User: This site mixes exposed loop backbone, hydrophobic patches and polar side chains, so a binder has to cover nonpolar surface without stranding hydrogen-bonding groups. The target is a thioredoxin-like fold domain-containing protein, and the binder is a nanobody.

Target sequence: MSEESEKYEIIMLTQDGCGHCANAKNILKEKIDSGKIIVMDVIKDNQALDLANKYNVRGVPAIILKDKVTQLTESCELSLDGSKIVCKDKEVKL

Starting nanobody: EVQLVESGGGVVQPGGSLRLSCAASGSGRGFEISAWYRQAPGKQRELVALIDDDGNTESADSVKGRFTISRVNAKDTVYLQMNSLRPEDTALYYCYMSSDGSPIIEIYWGQGTLVTVSS

A model of the two together, with the target as the first chain:
Amino acid sequence: MSEESEKYEIIMLTQDGCGHCANAKNILKEKIDSGKIIVMDVIKDNQALDLANKYNVRGVPAIILKDKVTQLTESCELSLDGSKIVCKDKEVKL
Amino acid sequence: EVQLVESGGGVVQPGGSLRLSCAASGSGRGFEISAWYRQAPGKQRELVALIDDDGNTESADSVKGRFTISRVNAKDTVYLQMNSLRPEDTALYYCYMSSDGSPIIEIYWGQGTLVTVSS
């Protein structure tokens, strides 16, 4: 496969004023601009806190990763350098 | 771990007042943003008020002039003063707090306290 992340719908949960969130947005700018990663703010976006509660997200920036085929959805972490998404049993290169 | 405990909800007549409290148990740290949300049956959750690390506040238009968010010593307790209550303020009220836990911002929310405004 040419890009592993294309199997997934990717939402990044953030909070305004979060420096690590700003850094993540900068690193992932092209994927955000192209719509491959959807950014939601846990303060402003109605759905974001609901997603955080549903998937037990305790910190931001965080990733909600949805398999486009199976619809299985889980919360994951973004690596510090922004190169991959780290989940319980897998990693997904960006 | 940190748990947020809301209190102060109850039944009150229209025009009355309530003060909601949210305390972070198990915390030895300051919080950056604290906020109150509410959700009425069959409605979307909405932001009611927030207070940032600098003490700047913001309120939803629907409660502006009636509700005031405040925070006290060590930033581990946040209040919502609710005046001139209306039946449409009836909702489950939730608090939210965030703190810088480097390398991430840690986020917390409570289970809610019920406010019922009816005669």
């Amino acid at each position: 496969m040419s890009e592993e992340s294309e199997k997934y719908e990717i939402i990044m949960l953030t909070q305004d004023g979060c420096g690590h969130c700003a850094n993540a947005k900068n690193i992932l700018k092209e994927k955000i601009d192209s719509g491959k990663i959807i950014v939601m703010d846990v303060i402003k976006d109605n759905q974001a806190l609901d997603l955080a509660n549903k998937y037990n997200v305790r910190g931001v920036p965080a990733i909600i990763l949805k398999d486009k085929v199976t619809q299985l959805t889980e919360s994951c972490e973004l690596s510090l350098d922004g190169s991959k998404i780290v989940c319980k049993d897998k990693e997904v290169k960006l | 771990e940190v748990q947020l405990v809301e209190s102060g909800g109850g039944v009150v007549q229209p025009g009355g007042s309530l003060r909601l409290s949210c305390a972070a148990s198990g915390s030895g740290r300051g919080f950056e943003i604290s906020a109150w949300y509410r959700q009425a049956p069959g409605k979307q959750r909405e932001l009611v008020a927030l207070i940032d690390d600098d003490g700047n506040t913001e309120s939803a238009d629907s409660v502006k002039g009636r509700f005031t968010i405040s925070r006290v010593n060590a930033k581990d307790t946040v209040y919502l003063q609710m005046n001139s209550l209306r039946p449409e303020d009836t909702a489950l009220y939730y608090c939210y707090m965030s703190s810088d836990g480097s390398p991430i911002i840690e986020i917390y929310w409570g289970q809610g306290t019920l406010v019922t405004v009816s005669s």

How do the two meet?

Model: All structures and outcomes here are computed predictions about the interface, not measurements. Numbering is sequential along each chain, not by an antibody scheme. The nanobody's CDR3 pairs its backbone with target R58 and V60 and reaches target Q15, C18 and H20. Its framework lies against target I43 and the helix bearing L49. Each trial is compared with the incumbent, the best design so far.

User: What does E32V+I105L do to the starting nanobody?

Model: It is predicted to be beneficial and becomes the incumbent. In CDR1, E32 has no stable contact, whereas valine rests on target G17. In CDR3, L105 keeps isoleucine's packing against target C18 and V60 and its backbone bond to V60, and also reaches Q15. Both plausibly bury more surface, but their contributions cannot be separated.

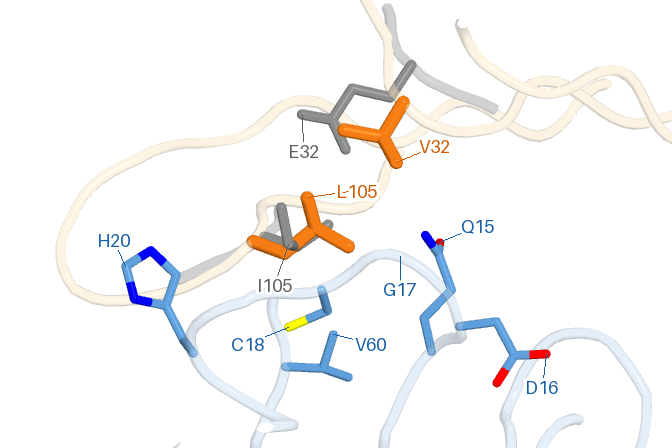
E32V+I105L near target Q15, G17, C18 and V60, with old side chains gray, new ones orange and target residues blue. Here and below, any dashes link polar atoms that lie close in one sampled model; the text goes by what most predictions agree on, which may be fewer bonds.

User: What about I33Q+Y96I?

Model: Predicted affinity is lower. In CDR1, I33 packs against target Q15, which glutamine only grazes. In CDR3, I96 touches target I43 and L49 but lacks tyrosine's hydroxyl, so the hydrogen bond to Q15 goes. Either change could leave that residue less well held.

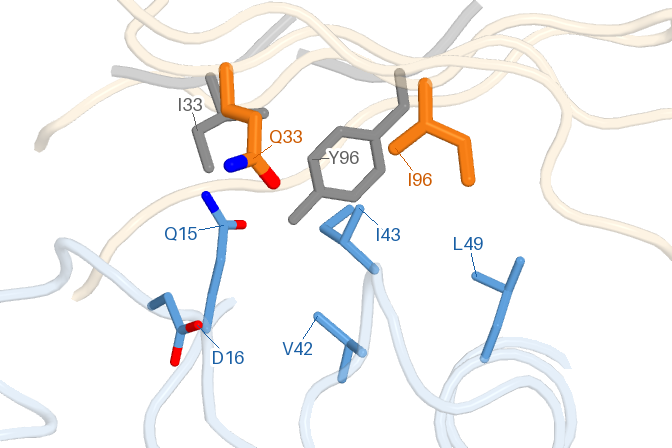
I33Q+Y96I beside target Q15, I43 and L49.

User: And E58I+S102T?

Model: The modelled interaction gets much weaker. Binder E58, in CDR2, forms a salt bridge with target K44, while isoleucine finds no lasting partner. At CDR3 position 102, serine and threonine both just brush target H20. The lost charge pair is the likelier cause, though this trial alone cannot show it.

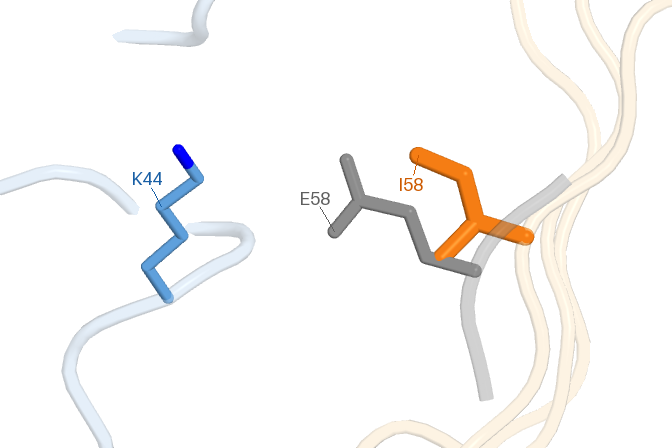
E58I and target K44.

User: How does L105V fare?

Model: It is predicted to bind more weakly. Valine retains the contacts with target C18 and V60, including the backbone bond, but no longer touches Q15. Being a carbon shorter than leucine, it seems unable to span the patch.

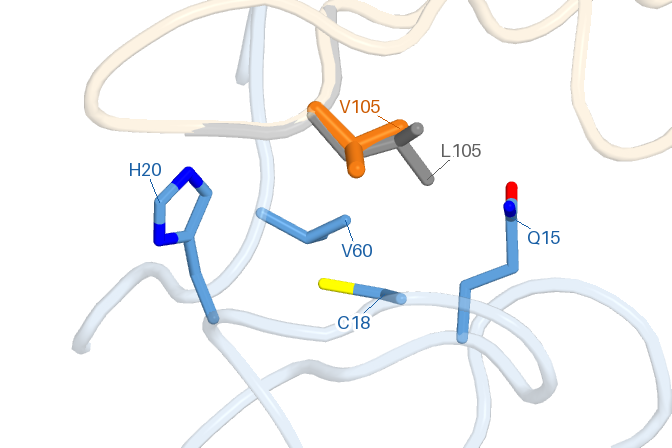
L105V among target Q15, C18 and V60.

User: What does S102T do alone?

Model: It is predicted to be neutral, so the incumbent stays. With or without the extra methyl group, the residue hardly meets target H20. That points to E58I as the source of the earlier pair's large loss.

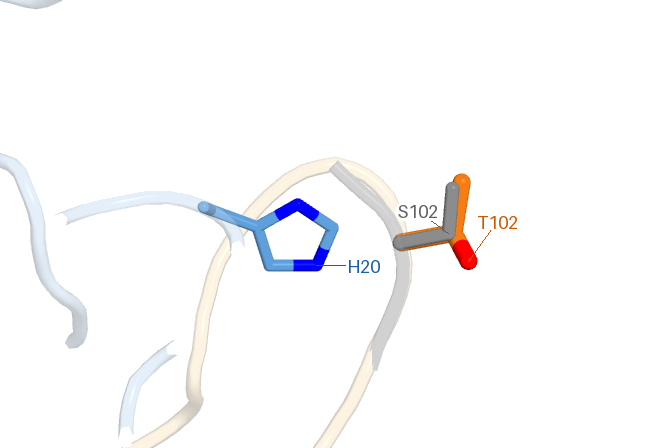
S102T next to target H20.

User: What happens with D100F, in CDR3?

Model: Predicted affinity is far lower. Aspartate hydrogen-bonds to target H20, whereas phenylalanine makes no persistent target contact. Besides removing a polar partner, the substitution may leave a large hydrophobic ring exposed or disturb the loop's shape.

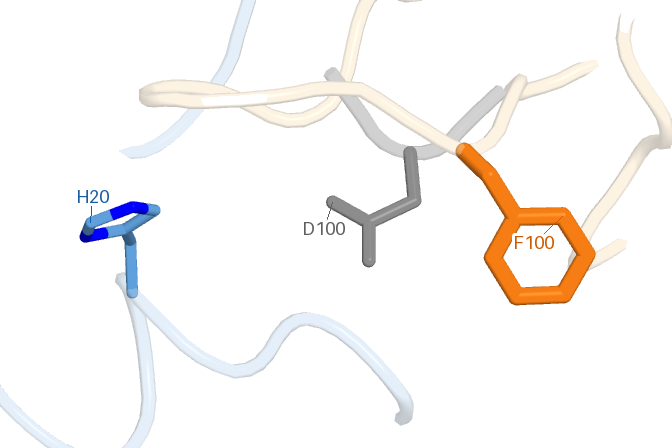
D100F and target H20.

User: How about Y96K?

Model: This is predicted to be deleterious. Lysine still hydrogen-bonds to target Q15 but gives up tyrosine's packing on I43. A thin, flexible, charged chain is probably a poor substitute for a ring beside that hydrophobic residue.

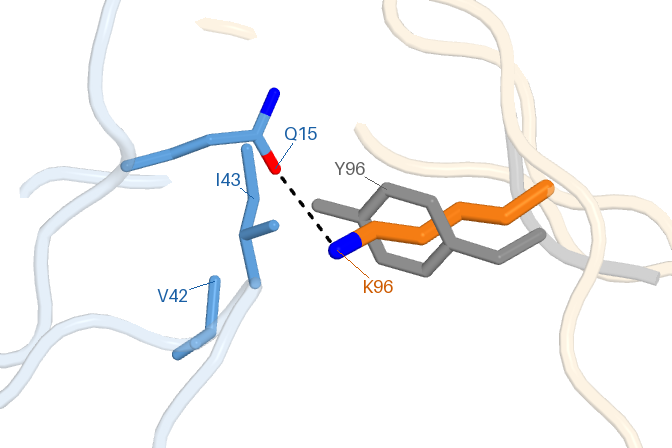
Y96K with target Q15, V42 and I43.

User: And Y96V+L105T?

Model: The variant is predicted to bind much more weakly. V96 loses the hydrogen bond to target Q15 and scarcely reaches I43. T105 holds on to target C18 and V60 but also loses Q15. Shrinking both side chains likely leaves gaps, though neither can be blamed individually.

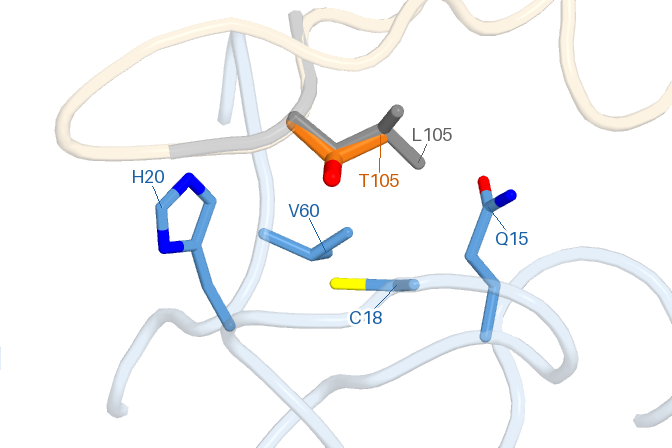
L105T near target Q15, C18 and V60.

User: What does L105F give?

Model: A much weaker modelled interaction. The backbone bond to target V60 survives, but the ring lies against G17, C18 and H20, abandoning leucine's packing on Q15 and V60. The space apparently suits a branched aliphatic chain better than a broad, flat ring.

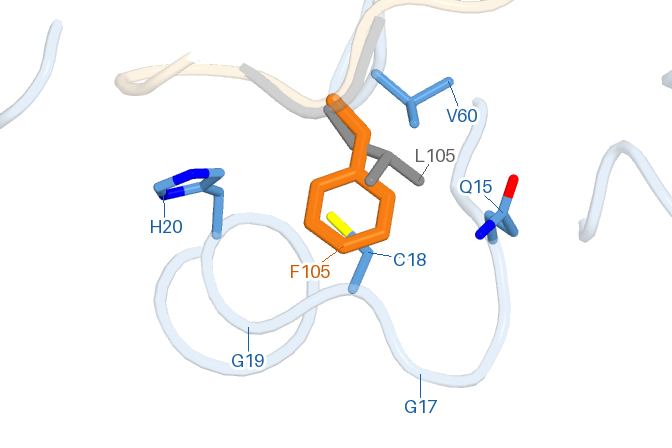
L105F among target Q15, G17, C18, H20 and V60.

User: What about I33A+Y96W?

Model: Together they are predicted to be strongly deleterious. Alanine keeps only a trace of I33's contact with target Q15. Tryptophan packs on target Q15 and I43, but without tyrosine's hydrogen bond. The cost could come from the gap at 33, the bulk at 96, or both.

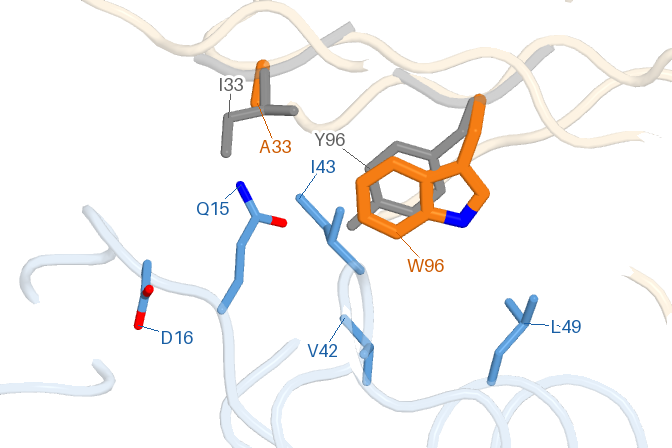
I33A+Y96W beside target Q15 and I43.

User: How does Y96R+I107L compare?

Model: Its predicted affinity is lower. R96 packs on target V42 and I43 and hydrogen-bonds to the V42 backbone instead of Q15. In CDR3, L107 keeps the backbone bond and packing with target R58, while trading V57 for G59 and V60. Both residues change partners, so the cause is ambiguous here.

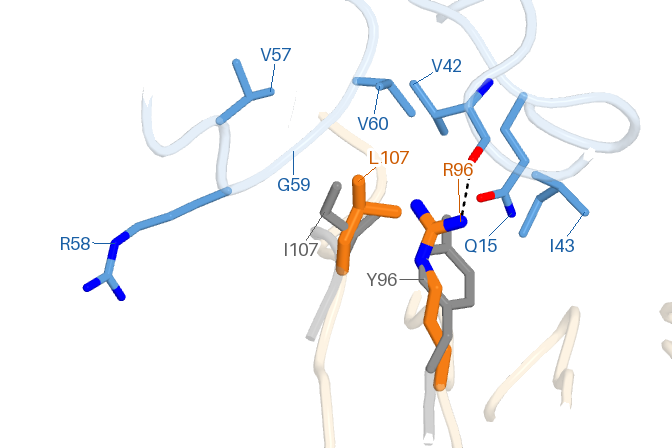
Y96R+I107L with target Q15, V42, I43 and V57 to V60.

User: And Y96R+P103L?

Model: Predicted affinity is essentially unchanged, and the incumbent remains. This time R96 hydrogen-bonds to target Q15 but does not pack on I43. In CDR3, L103 copies proline's backbone bond to target H20 and its contact with L80. Binder D100 also loses its bond to H20. Leucine might offset a cost from arginine, but the contacts do not show how.

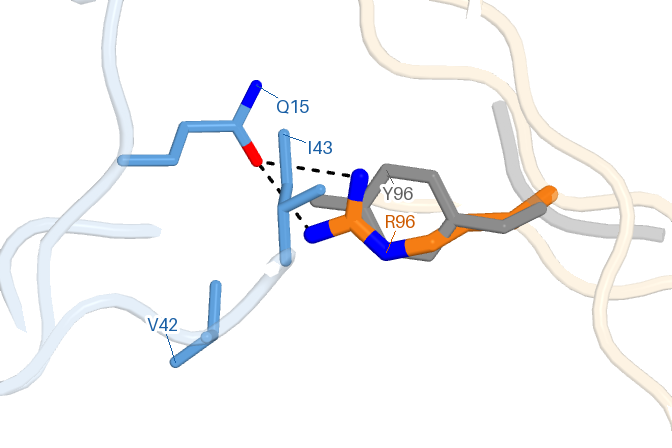
Y96R near target Q15, V42 and I43.

User: What comes of S98R+L105Q?

Model: It is predicted to be highly deleterious, and no reliable complex emerges, so the new contacts are unknown. In the incumbent, S98 of CDR3 hydrogen-bonds to target Q15, and L105 covers Q15, C18 and V60. Arginine may crowd the site, and glutamine brings a polar amide to a largely hydrophobic patch.

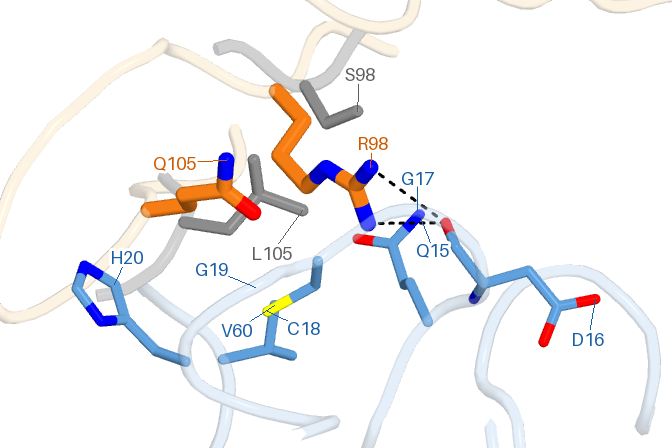
S98R+L105Q with target Q15, C18, H20 and V60.

User: What does I107L do alone?

Model: It is predicted to bind more tightly and becomes the incumbent. Leucine again leaves target V57 to lie along R58, G59 and V60, with the backbone bond to R58 intact. Branching one carbon farther out seems to fit this loop better. Binder I33 also gains contact with target I43, while binder Y37 loses its bond to that residue's backbone. The result implicates arginine in the loss from Y96R+I107L.

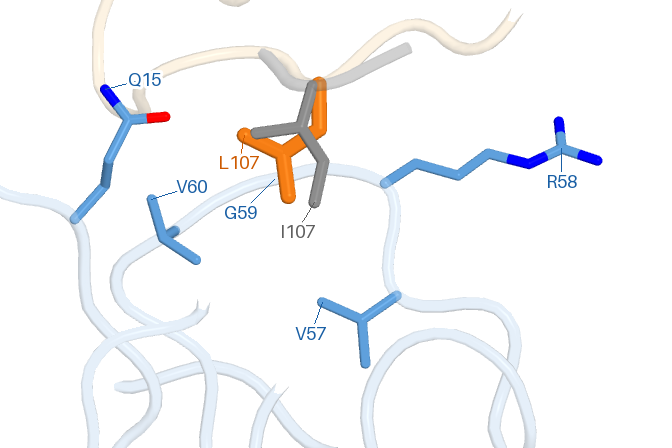
I107L along target V57, R58, G59 and V60.

User: How about L105S?

Model: The modelled interaction gets far weaker. Serine keeps the backbone bond to target V60 but none of leucine's packing on Q15, C18 and V60. Binder V32, I33 and D100 lose contacts too, suggesting that leucine helps seat the surrounding interface.

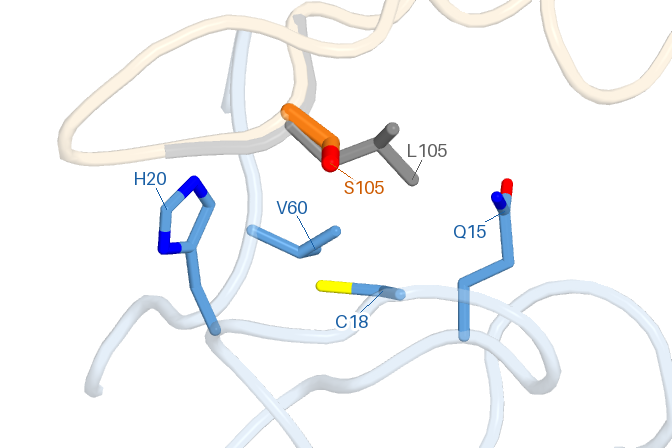
L105S among target Q15, C18 and V60.

User: And S98R+I104N?

Model: Predicted affinity is much lower, with a binding arrangement too uncertain to interpret. The pair replaces the serine bonded to target Q15 and the CDR3 isoleucine lying on target G59 and V60. Asparagine could suit that nonpolar surface poorly, although S98R is again a suspect.

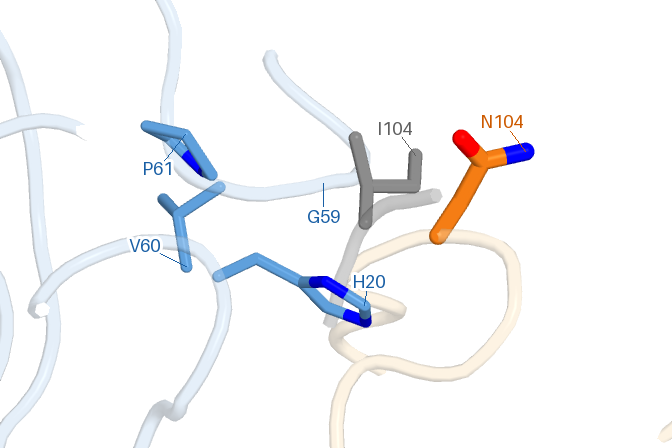
I104N, overlaid on the incumbent's pose, near target G59, V60 and P61.

User: What does S99K+I104V do?

Model: It is predicted to be beneficial and is carried forward as the incumbent. Neither serine nor lysine at CDR3 position 99 steadily touches the target, and V104 packs on target G59 and V60 as isoleucine does. Binder D100 loses its bond to target H20, and binder P103 its contact with target L80. The contacts do not explain the gain, and neither substitution can claim it. They do suggest that D100F costs more than just a hydrogen bond.

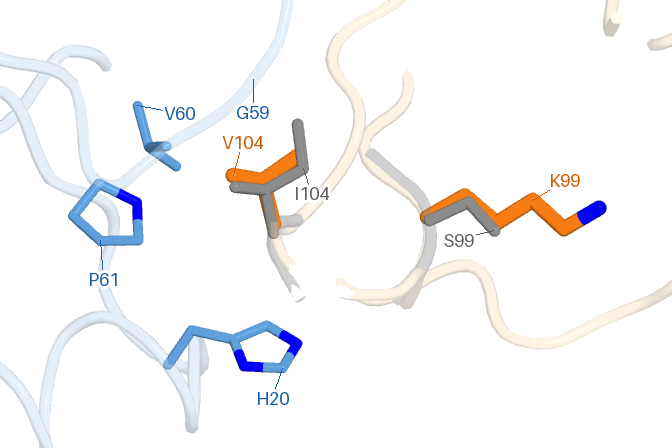
S99K+I104V with target H20, G59 and V60.

User: What about S98R+E106D?

Model: It is predicted to bind far more weakly, again without a trustworthy pose. In the incumbent, E106 of CDR3 only skims target R58 and G59, so shortening it looks mild beside replacing the serine bonded to target Q15. Every variant with S98R lacks a reliable pose, which suggests arginine does not fit, although it is never tried alone.

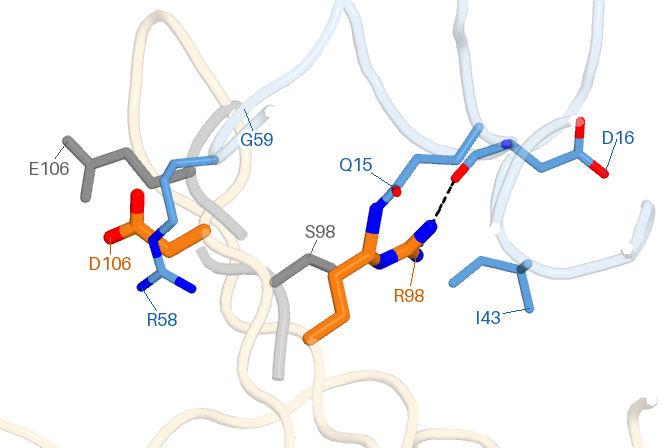
S98R+E106D near target Q15, R58 and G59.

User: Which design is best overall?

Model: The one carrying E32V+S99K+I104V+I105L+I107L. Its predicted affinity is far higher than the starting nanobody's, and its interface is modelled with confidence.

Final nanobody: EVQLVESGGGVVQPGGSLRLSCAASGSGRGFVISAWYRQAPGKQRELVALIDDDGNTESADSVKGRFTISRVNAKDTVYLQMNSLRPEDTALYYCYMSKDGSPVLELYWGQGTLVTVSS

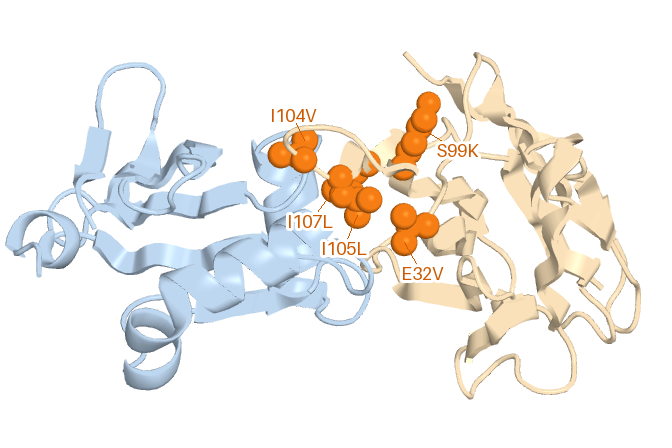
The whole final complex, with the target pale blue, the binder pale orange and side chains that differ from the start as orange spheres.

User: What does this target want from a binder?

Model: The predictions favor a CDR3 that pairs its backbone with target R58 and V60 and covers the nearby surface with well-fitted aliphatic side chains. Binder position 105 is the clearest case: leucine spans target Q15, C18 and V60, while smaller, polar or aromatic replacements accompany weaker predicted binding. Leucine is also favored at 107, and valine or isoleucine serves at 104.

Around target Q15, the predictions favor tyrosine at binder position 96, which combines a hydrogen bond with packing on target I43, and a small hydrogen-bonding serine at 98. Binder V32 and I33 add nonpolar cover over target G17, Q15 and I43. The backbones of binder G101 and P103 hold target H20. In the framework, Y37, R45 and W109 lie on target L49 and Q44 bonds to target D50, though these positions are never varied.

The predictions favor keeping the binder's acidic E58 and D100, even though neither is a steady contact in the final model, while position 102 accepts serine or threonine. They argue against large hydrophobic replacements for those acids, arginine at 98, and substitutions at 96 or 105 that keep a hydrogen bond but sacrifice the packing around it.